Side-chain edits at an antibody interface with MutS

The target, from the DNA mismatch repair protein MutS of Mycoplasmatota: MPSLSKGVLMGFQIDLHGKDSIEATAVVENALFSLESSDLYDYVDIVVGNGQGIIRHVALEIIEEQNFSYDFPNPRQAMIRVYKK

The starting antibody Fv: VH: QVQLVQSGGEVKKPGASVKVSCKASGYGSKDFDISWVRQAPGQGLEWMGWITSSDGETKYAQKVQGRVSMTIDTHTSTANMELRSLRSDDTAVYYCAKLVRHIAGGEVYRIIHVWGQGTTVTVSS VL: DVVMTQSPLSLPVTLGQPASISCRSSQSVEHSDGNSFASWFQQRPGQSPRRLIYKVDIRSSGVPDRFSGSGSGTDFTLKISRVEAEDVGVYYCMQTFQTPYTFGGGTKVEIK

Backbone model:
Amino acid sequence: MPSLSKGVLMGFQIDLHGKDSIEATAVVENALFSLESSDLYDYVDIVVGNGQGIIRHVALEIIEEQNFSYDFPNPRQAMIRVYKK
Amino acid sequence: QVQLVQSGGEVKKPGASVKVSCKASGYGSKDFDISWVRQAPGQGLEWMGWITSSDGETKYAQKVQGRVSMTIDTHTSTANMELRSLRSDDTAVYYCAKLVRHIAGGEVYRIIHVWGQGTTVTVSS
Amino acid sequence: DVVMTQSPLSLPVTLGQPASISCRSSQSVEHSDGNSFASWFQQRPGQSPRRLIYKVDIRSSGVPDRFSGSGSGTDFTLKISRVEAEDVGVYYCMQTFQTPYTFGGGTKVEIK
């Protein structure tokens, strides 16, 4: 890693593995609120379990409804990176 | 849930202008990007352009460049599209569509999320 | 400009049978990181379009799992595994990789 501070993004991770739609909604909404309230973090990574297509859709819909920018940092994994506004 | 509600239909004569509004409701943030798309009777979808709420940046399709203006009022959560010097081939249903942002390689790409109900504009002599 | 070419233009289907719609772009709509910016929309008679699929294969919330998308680069497919009466309408693909954004010409799905 470079020692220059402006090139380093700080993130945290949440894991939706094993959660139902209600639990996943709560965890995602809390994470997005924490991200926007934080002075420390530039993004949150949202990990979704294998075979949890419904849970992935829940997360993406919340992200889109709240107008966050996002990408998929590992296309082979169901991980969503959501950037602070 | 985000909803986009558009202004009512209009009948115009050639050479006139039309302004179509698009109000977002159910919105958790005042930031939003809007694309405008039209559909002539019995035809497919045609992209007209987009506007961002953050700085008012626009991109217009070349076919309407010079005749179209797009604005967003963040206080009212309303996007407006004005099309001037109307011609009969501007008769169409005009849609607003909310965009979301996807980051790839440090660049912003946009994806349509939800559509308004459409506004019919008829241009006839 | 990126041209999006759909086939077929008309698709009569029997209820309960699969349907497949193809969309091809005249140039790649894939970013170097492997993400392709192609979406699919359904327009039922008399309604505004509705997003079914974005980023090639991501199904929107509330869209039944009988709809799926696949492809990459220049070739994209929308599949309906078992067509239902409510699936009648016109389906459009769209690229948002570069401006001007462009749609396919549409595929009319109807029950025969």

The site comprises a helical stretch of the target from H57 to Q66, the loop from N67 to F72, and nearby Q77, Y83 and K85. Antibody residues are marked HC or LC for heavy or light chain and numbered sequentially along each; unmarked residues belong to the target. All structures and outcomes here are computed, not measured. Each candidate is made from, and compared with, the best design so far, called the template.

If we introduce S to D at HC position 29, the prediction is steady binding. HC S29, in CDR-H1, hydrogen-bonds to K85, whereas the aspartate finds no stable partner despite its complementary charge. That bond seems dispensable, and the template is unchanged.

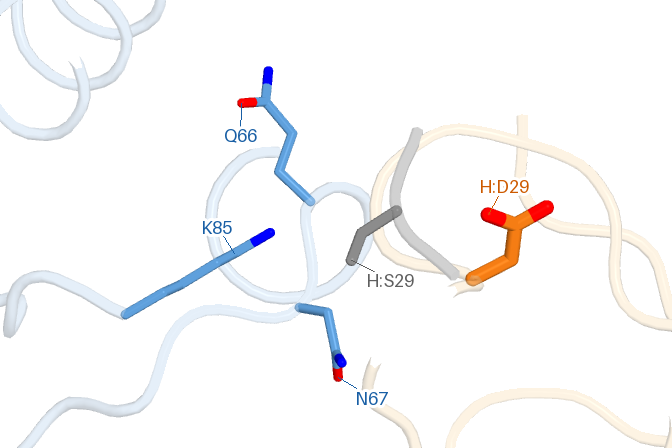
S to D at HC position 29 beside target Q66, N67 and K85, with the old side chain gray, the new one orange and target residues blue. In every panel, a dashed line is a polar contact in that particular model; the description keeps to bonds found in a majority of the models.

With Y to S at HC position 27 and I to D at LC position 58, predicted binding trails that of the template. HC Y27 only grazes N67, while LC I58, in CDR-L2, rests against F72. The candidate cannot be placed with confidence and is dropped. A carboxylate plausibly suits the phenyl ring poorly, but either edit could be responsible.

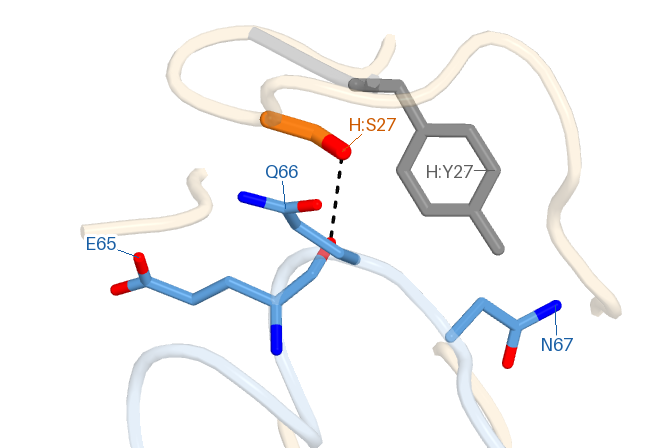
Y to S at HC position 27, with target E65, Q66 and N67.

Taken on its own, H to R at HC position 113 appears to disfavor binding in the model. This CDR-H3 histidine hydrogen-bonds to E61 and lies against E64 and E65. Arginine might seem ideal among three glutamates, yet it yields no reliable pose, perhaps because it is too long for the space. The histidine stays.

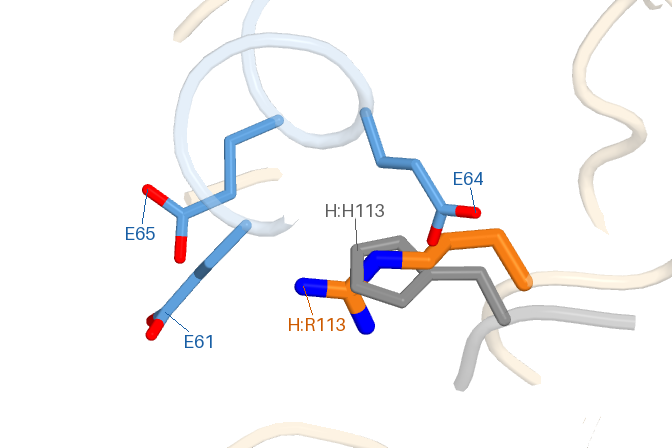
H to R at HC position 113, with target E61, E64 and E65.

The S to L edit at LC position 61 enhances predicted affinity. The CDR-L2 serine touches only E61; leucine keeps that contact and also reaches H57. The larger nonpolar side chain probably covers more of the helix surface. This candidate becomes the template.

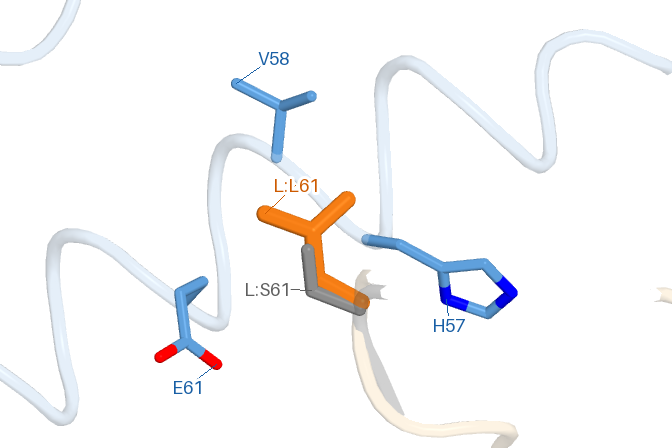
S to L at LC position 61, with target H57, V58 and E61.

The candidate bearing I to F at HC position 103 is expected to stick far worse than the template. HC I103, in CDR-H3, pairs its backbone with that of Y70 and packs against S69, Y70, D71 and Y83. Phenylalanine gives no dependable pose and is not kept. Its rigid ring may be too bulky to allow the backbone pairing.

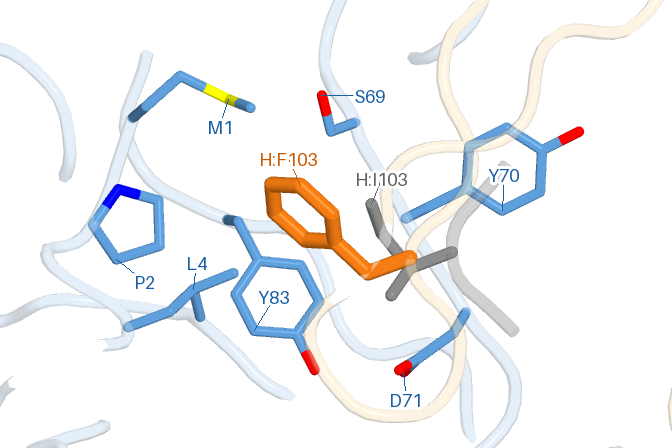
I to F at HC position 103, with target residues including S69, Y70, D71 and Y83.

Introducing I to V at HC position 103 and Y to R at LC position 54 sharply lowers predicted affinity. Valine shortens the side chain that reaches Y83, and arginine puts a charge where a framework tyrosine brushes L60, E64 and Y70. With two edits and no trustworthy pose, the cause remains open. Both are discarded.

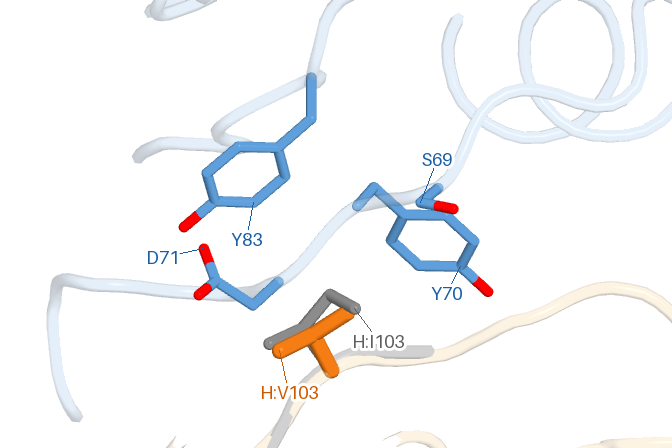
I to V at HC position 103, laid onto the template's pose, with target S69, Y70, D71 and Y83.

If we introduce Y to N at HC position 27 and I to M at HC position 103, the model anticipates tighter binding. Asparagine gives up the contact that the tyrosine makes with Q66 in this template. Methionine retains the backbone pairing with Y70 and packs on D71 and Y83, perhaps helped by its flexible, unbranched chain.

Elsewhere, HC D31 adds a hydrogen bond and packing with N67, and the HC Q1 backbone bonds to E61. Meanwhile HC K98 loses its bond to N67, and HC H113 its bond to E61 and packing on E64. Neither edit can take sole credit for this rearrangement, and both enter the template.

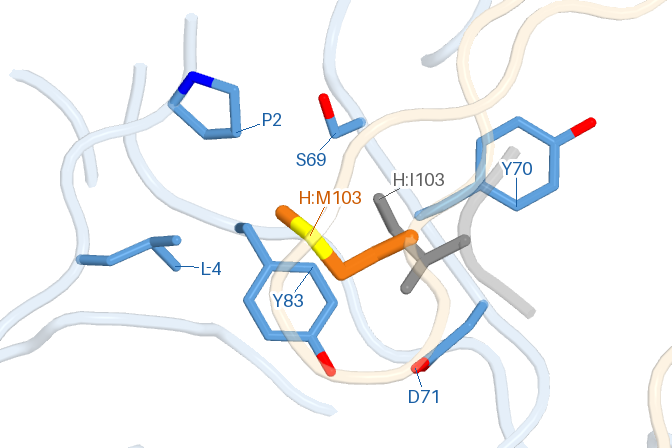
I to M at HC position 103, with target residues including S69, Y70, D71 and Y83.

With L to P at HC position 99 and I to K at LC position 58, computed binding falls behind the template's. Proline loses the CDR-H3 leucine's faint contact with N67, while lysine touches F72 and Q77 just as isoleucine does. The contacts hardly explain the decline, though a charge beside F72 may be costly. The pair is set aside.

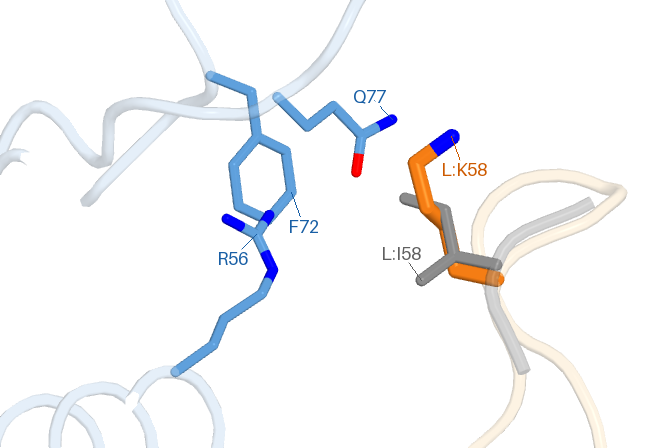
I to K at LC position 58, with target R56, F72 and Q77.

By itself, D to N at HC position 33 appears strongly unfavorable to predicted binding. The CDR-H1 aspartate hydrogen-bonds to N67, and its amide counterpart leaves the complex without a convincing pose. Since the two are nearly the same size, the charge or the second acceptor oxygen probably matters. The aspartate is retained.

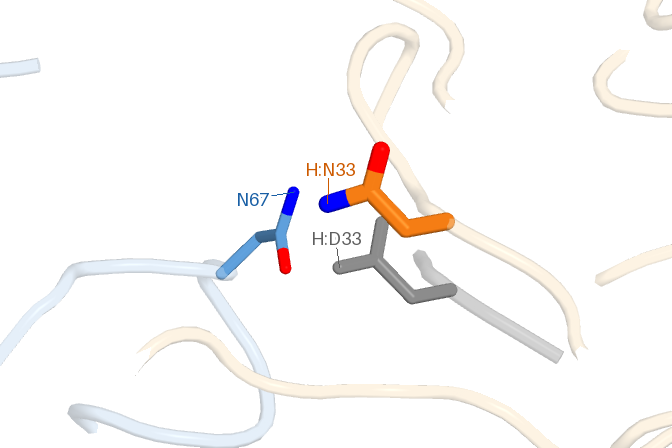
D to N at HC position 33, with target N67.

The K to I edit at HC position 98 greatly reduces modelled affinity. From the base of CDR-H3, the lysine donates a hydrogen bond to the backbone of E64, near the end of the helix, where carbonyls tend to welcome a positive group. An isoleucine side chain cannot supply this, which may be why no clear pose emerges. The template stands.

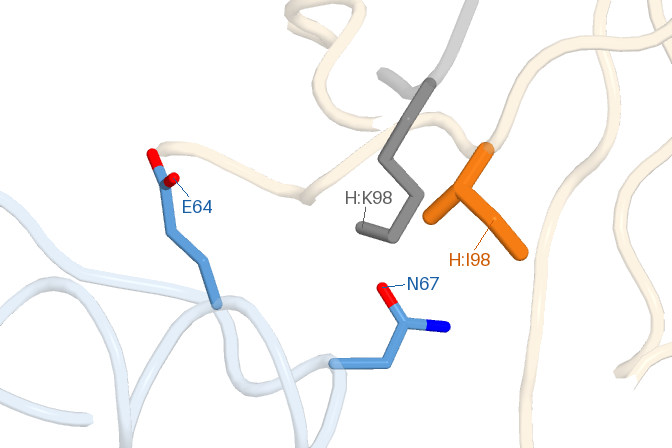
K to I at HC position 98, with target E64 and N67.

The candidate bearing H to Y at HC position 102 is predicted to stick better than the template. The CDR-H3 histidine hydrogen-bonds to Y70 and packs against Y70 and F72. Tyrosine keeps the packing, extends it to D71, and bonds to the F72 backbone instead. A larger ring with a polar tip seems to suit this aromatic stretch, and the edit is carried forward.

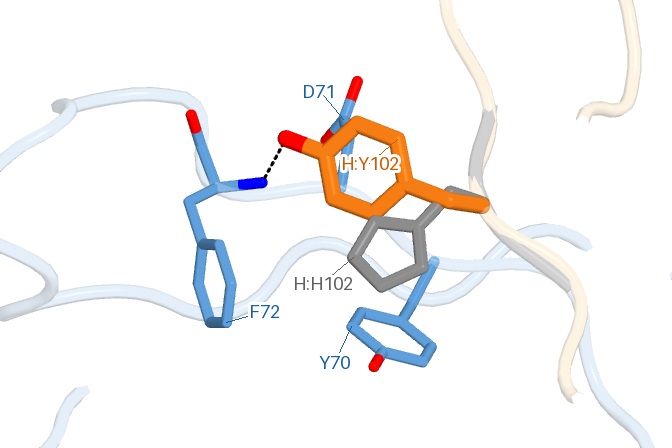
H to Y at HC position 102, with target Y70, D71 and F72.

Introducing F to L at HC position 32 and S to A at LC position 60 lowers expected affinity by a wide margin. Before and after, these positions merely skim N67 and H57, respectively. The losses lie elsewhere: HC D31 no longer hydrogen-bonds to N67, nor HC Q1 to E61. The phenylalanine may brace CDR-H1, although the edits are not tested separately. Neither is adopted.

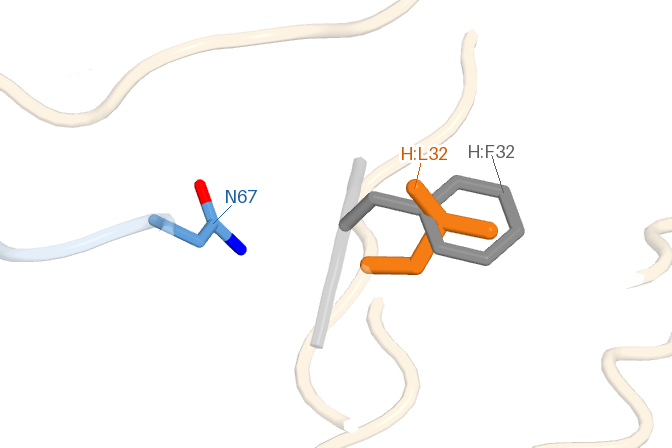
F to L at HC position 32, with target N67.

If we introduce I to L at LC position 58, the forecast is essentially unchanged binding. Leucine preserves the contact with F72 and also meets Q77. Either aliphatic isomer seems adequate here, and the template keeps isoleucine.

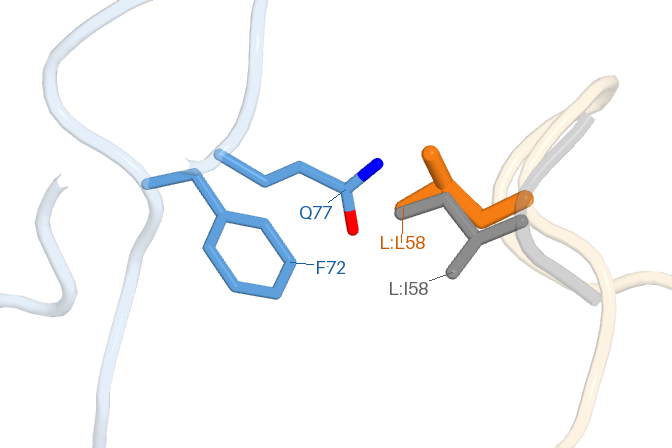
I to L at LC position 58, with target F72 and Q77.

With L to P at HC position 99 and R to K at HC position 101, predicted binding surpasses the template's. Proline again has no stable target contact. Lysine reproduces the arginine's role, bonding to the N67 backbone, packing on N67 and S69, and pairing backbones with Y70. HC V100 gains packing on Y70, while HC D31 loses its backbone bond to N67. A subtle reshaping of CDR-H3 is plausible, but the credit cannot be divided. Both edits join the template.

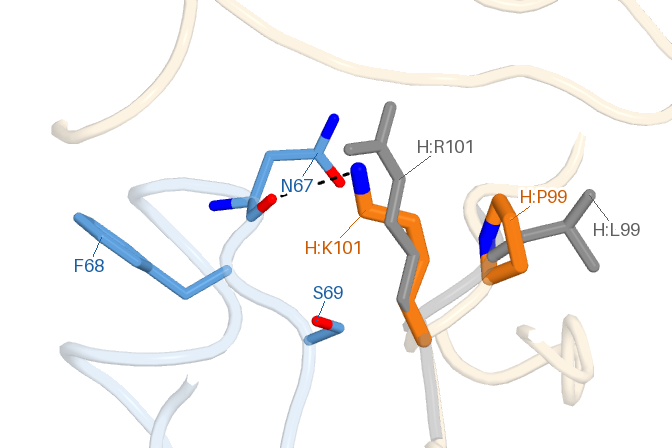
R to K at HC position 101 and L to P at HC position 99, with target N67, F68 and S69.

Taken together, M to I at HC position 103 and A to S at HC position 104 appear to weaken computed binding. Isoleucine keeps methionine's contacts with the Y70 backbone and Y83 and adds packing on S69 and Y70; neither residue at position 104 engages the target steadily. The contacts do not account for the decline, which fits a preference for methionine without proving it. The template is kept.

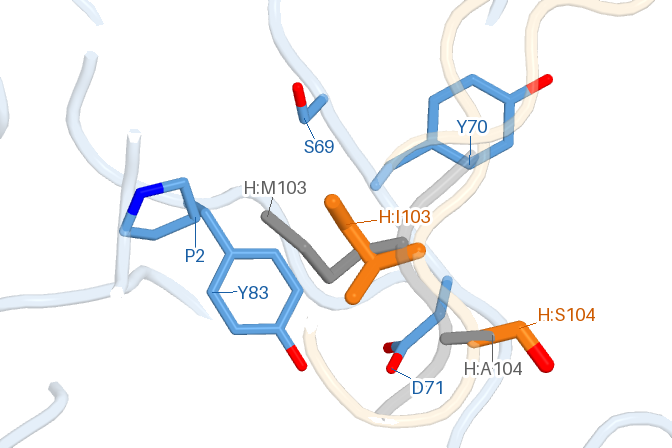
M to I at HC position 103 and A to S at HC position 104, with target residues including S69, Y70, D71 and Y83.

The edits D to Y at HC position 31 and D to E at HC position 33 markedly reduce predicted affinity. HC D31 hydrogen-bonds to and packs on N67 and forms a salt bridge with K85; tyrosine offers only a backbone bond to N67 and packing on K85. The longer glutamate at position 33 keeps its charge but loses the bond to N67, and HC Q1 loses contacts with E61 and E65. Disruption of this polar network is the likely cause, and both edits are rejected.

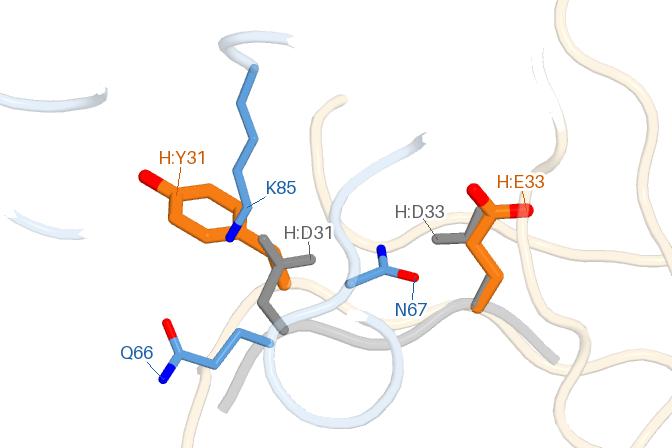
D to Y at HC position 31 and D to E at HC position 33, with target Q66, N67 and K85.

The candidate bearing D to V at HC position 31 is modelled as sticking much worse than the template. Valine makes only a backbone bond to N67, the K85 salt bridge disappears, and HC H113 loses a bond to E64. This single edit suggests that the carboxylate is important, and the aspartate remains.

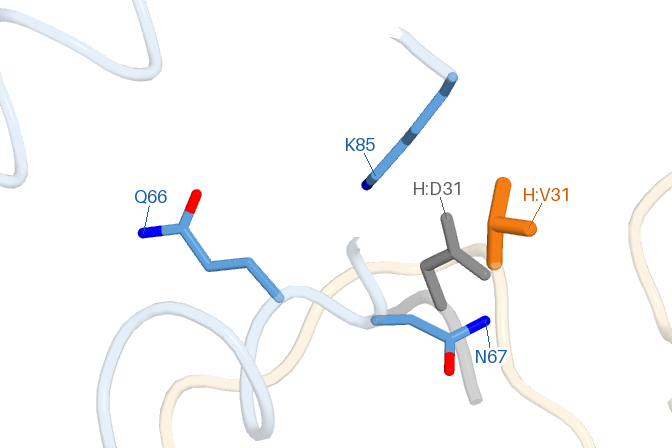
D to V at HC position 31, with target Q66, N67 and K85.

The best design is therefore the template carrying HC N27, P99, K101, Y102 and M103 with LC L61. Its interface is confidently modelled, and its predicted binding is far better than that of the starting antibody.

Its sequence: VH: QVQLVQSGGEVKKPGASVKVSCKASGNGSKDFDISWVRQAPGQGLEWMGWITSSDGETKYAQKVQGRVSMTIDTHTSTANMELRSLRSDDTAVYYCAKPVKYMAGGEVYRIIHVWGQGTTVTVSS VL: DVVMTQSPLSLPVTLGQPASISCRSSQSVEHSDGNSFASWFQQRPGQSPRRLIYKVDIRSLGVPDRFSGSGSGTDFTLKISRVEAEDVGVYYCMQTFQTPYTFGGGTKVEIK

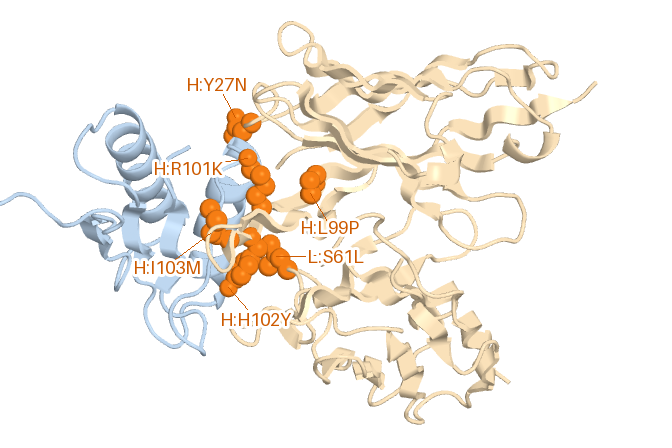
The whole final complex, with the target pale blue, the binder pale orange and side chains that differ from the start as orange spheres.

Against this target, the predictions favor a CDR-H3 that pairs backbones with Y70 through HC positions 101 and 103 and sets a tyrosine at HC position 102 against Y70, D71 and F72. Methionine at HC position 103, toward Y83, and lysine at HC position 101 belong to the best combination, though each arrives with another edit. The polar anchors are aspartates at HC positions 31 and 33 for N67, the former also serving K85, and lysine at HC position 98 for the E64 backbone. The light chain does best with aliphatic side chains: leucine at LC position 61 against H57, and isoleucine or leucine at LC position 58 against F72.

The predictions argue against replacing those polar anchors, even with a close relative, and against phenylalanine at HC position 103 or arginine in place of HC H113. On the weaker evidence of paired edits, they also discourage charge at LC position 58 and changes to HC F32 or LC Y54, although these two scarcely touch the target.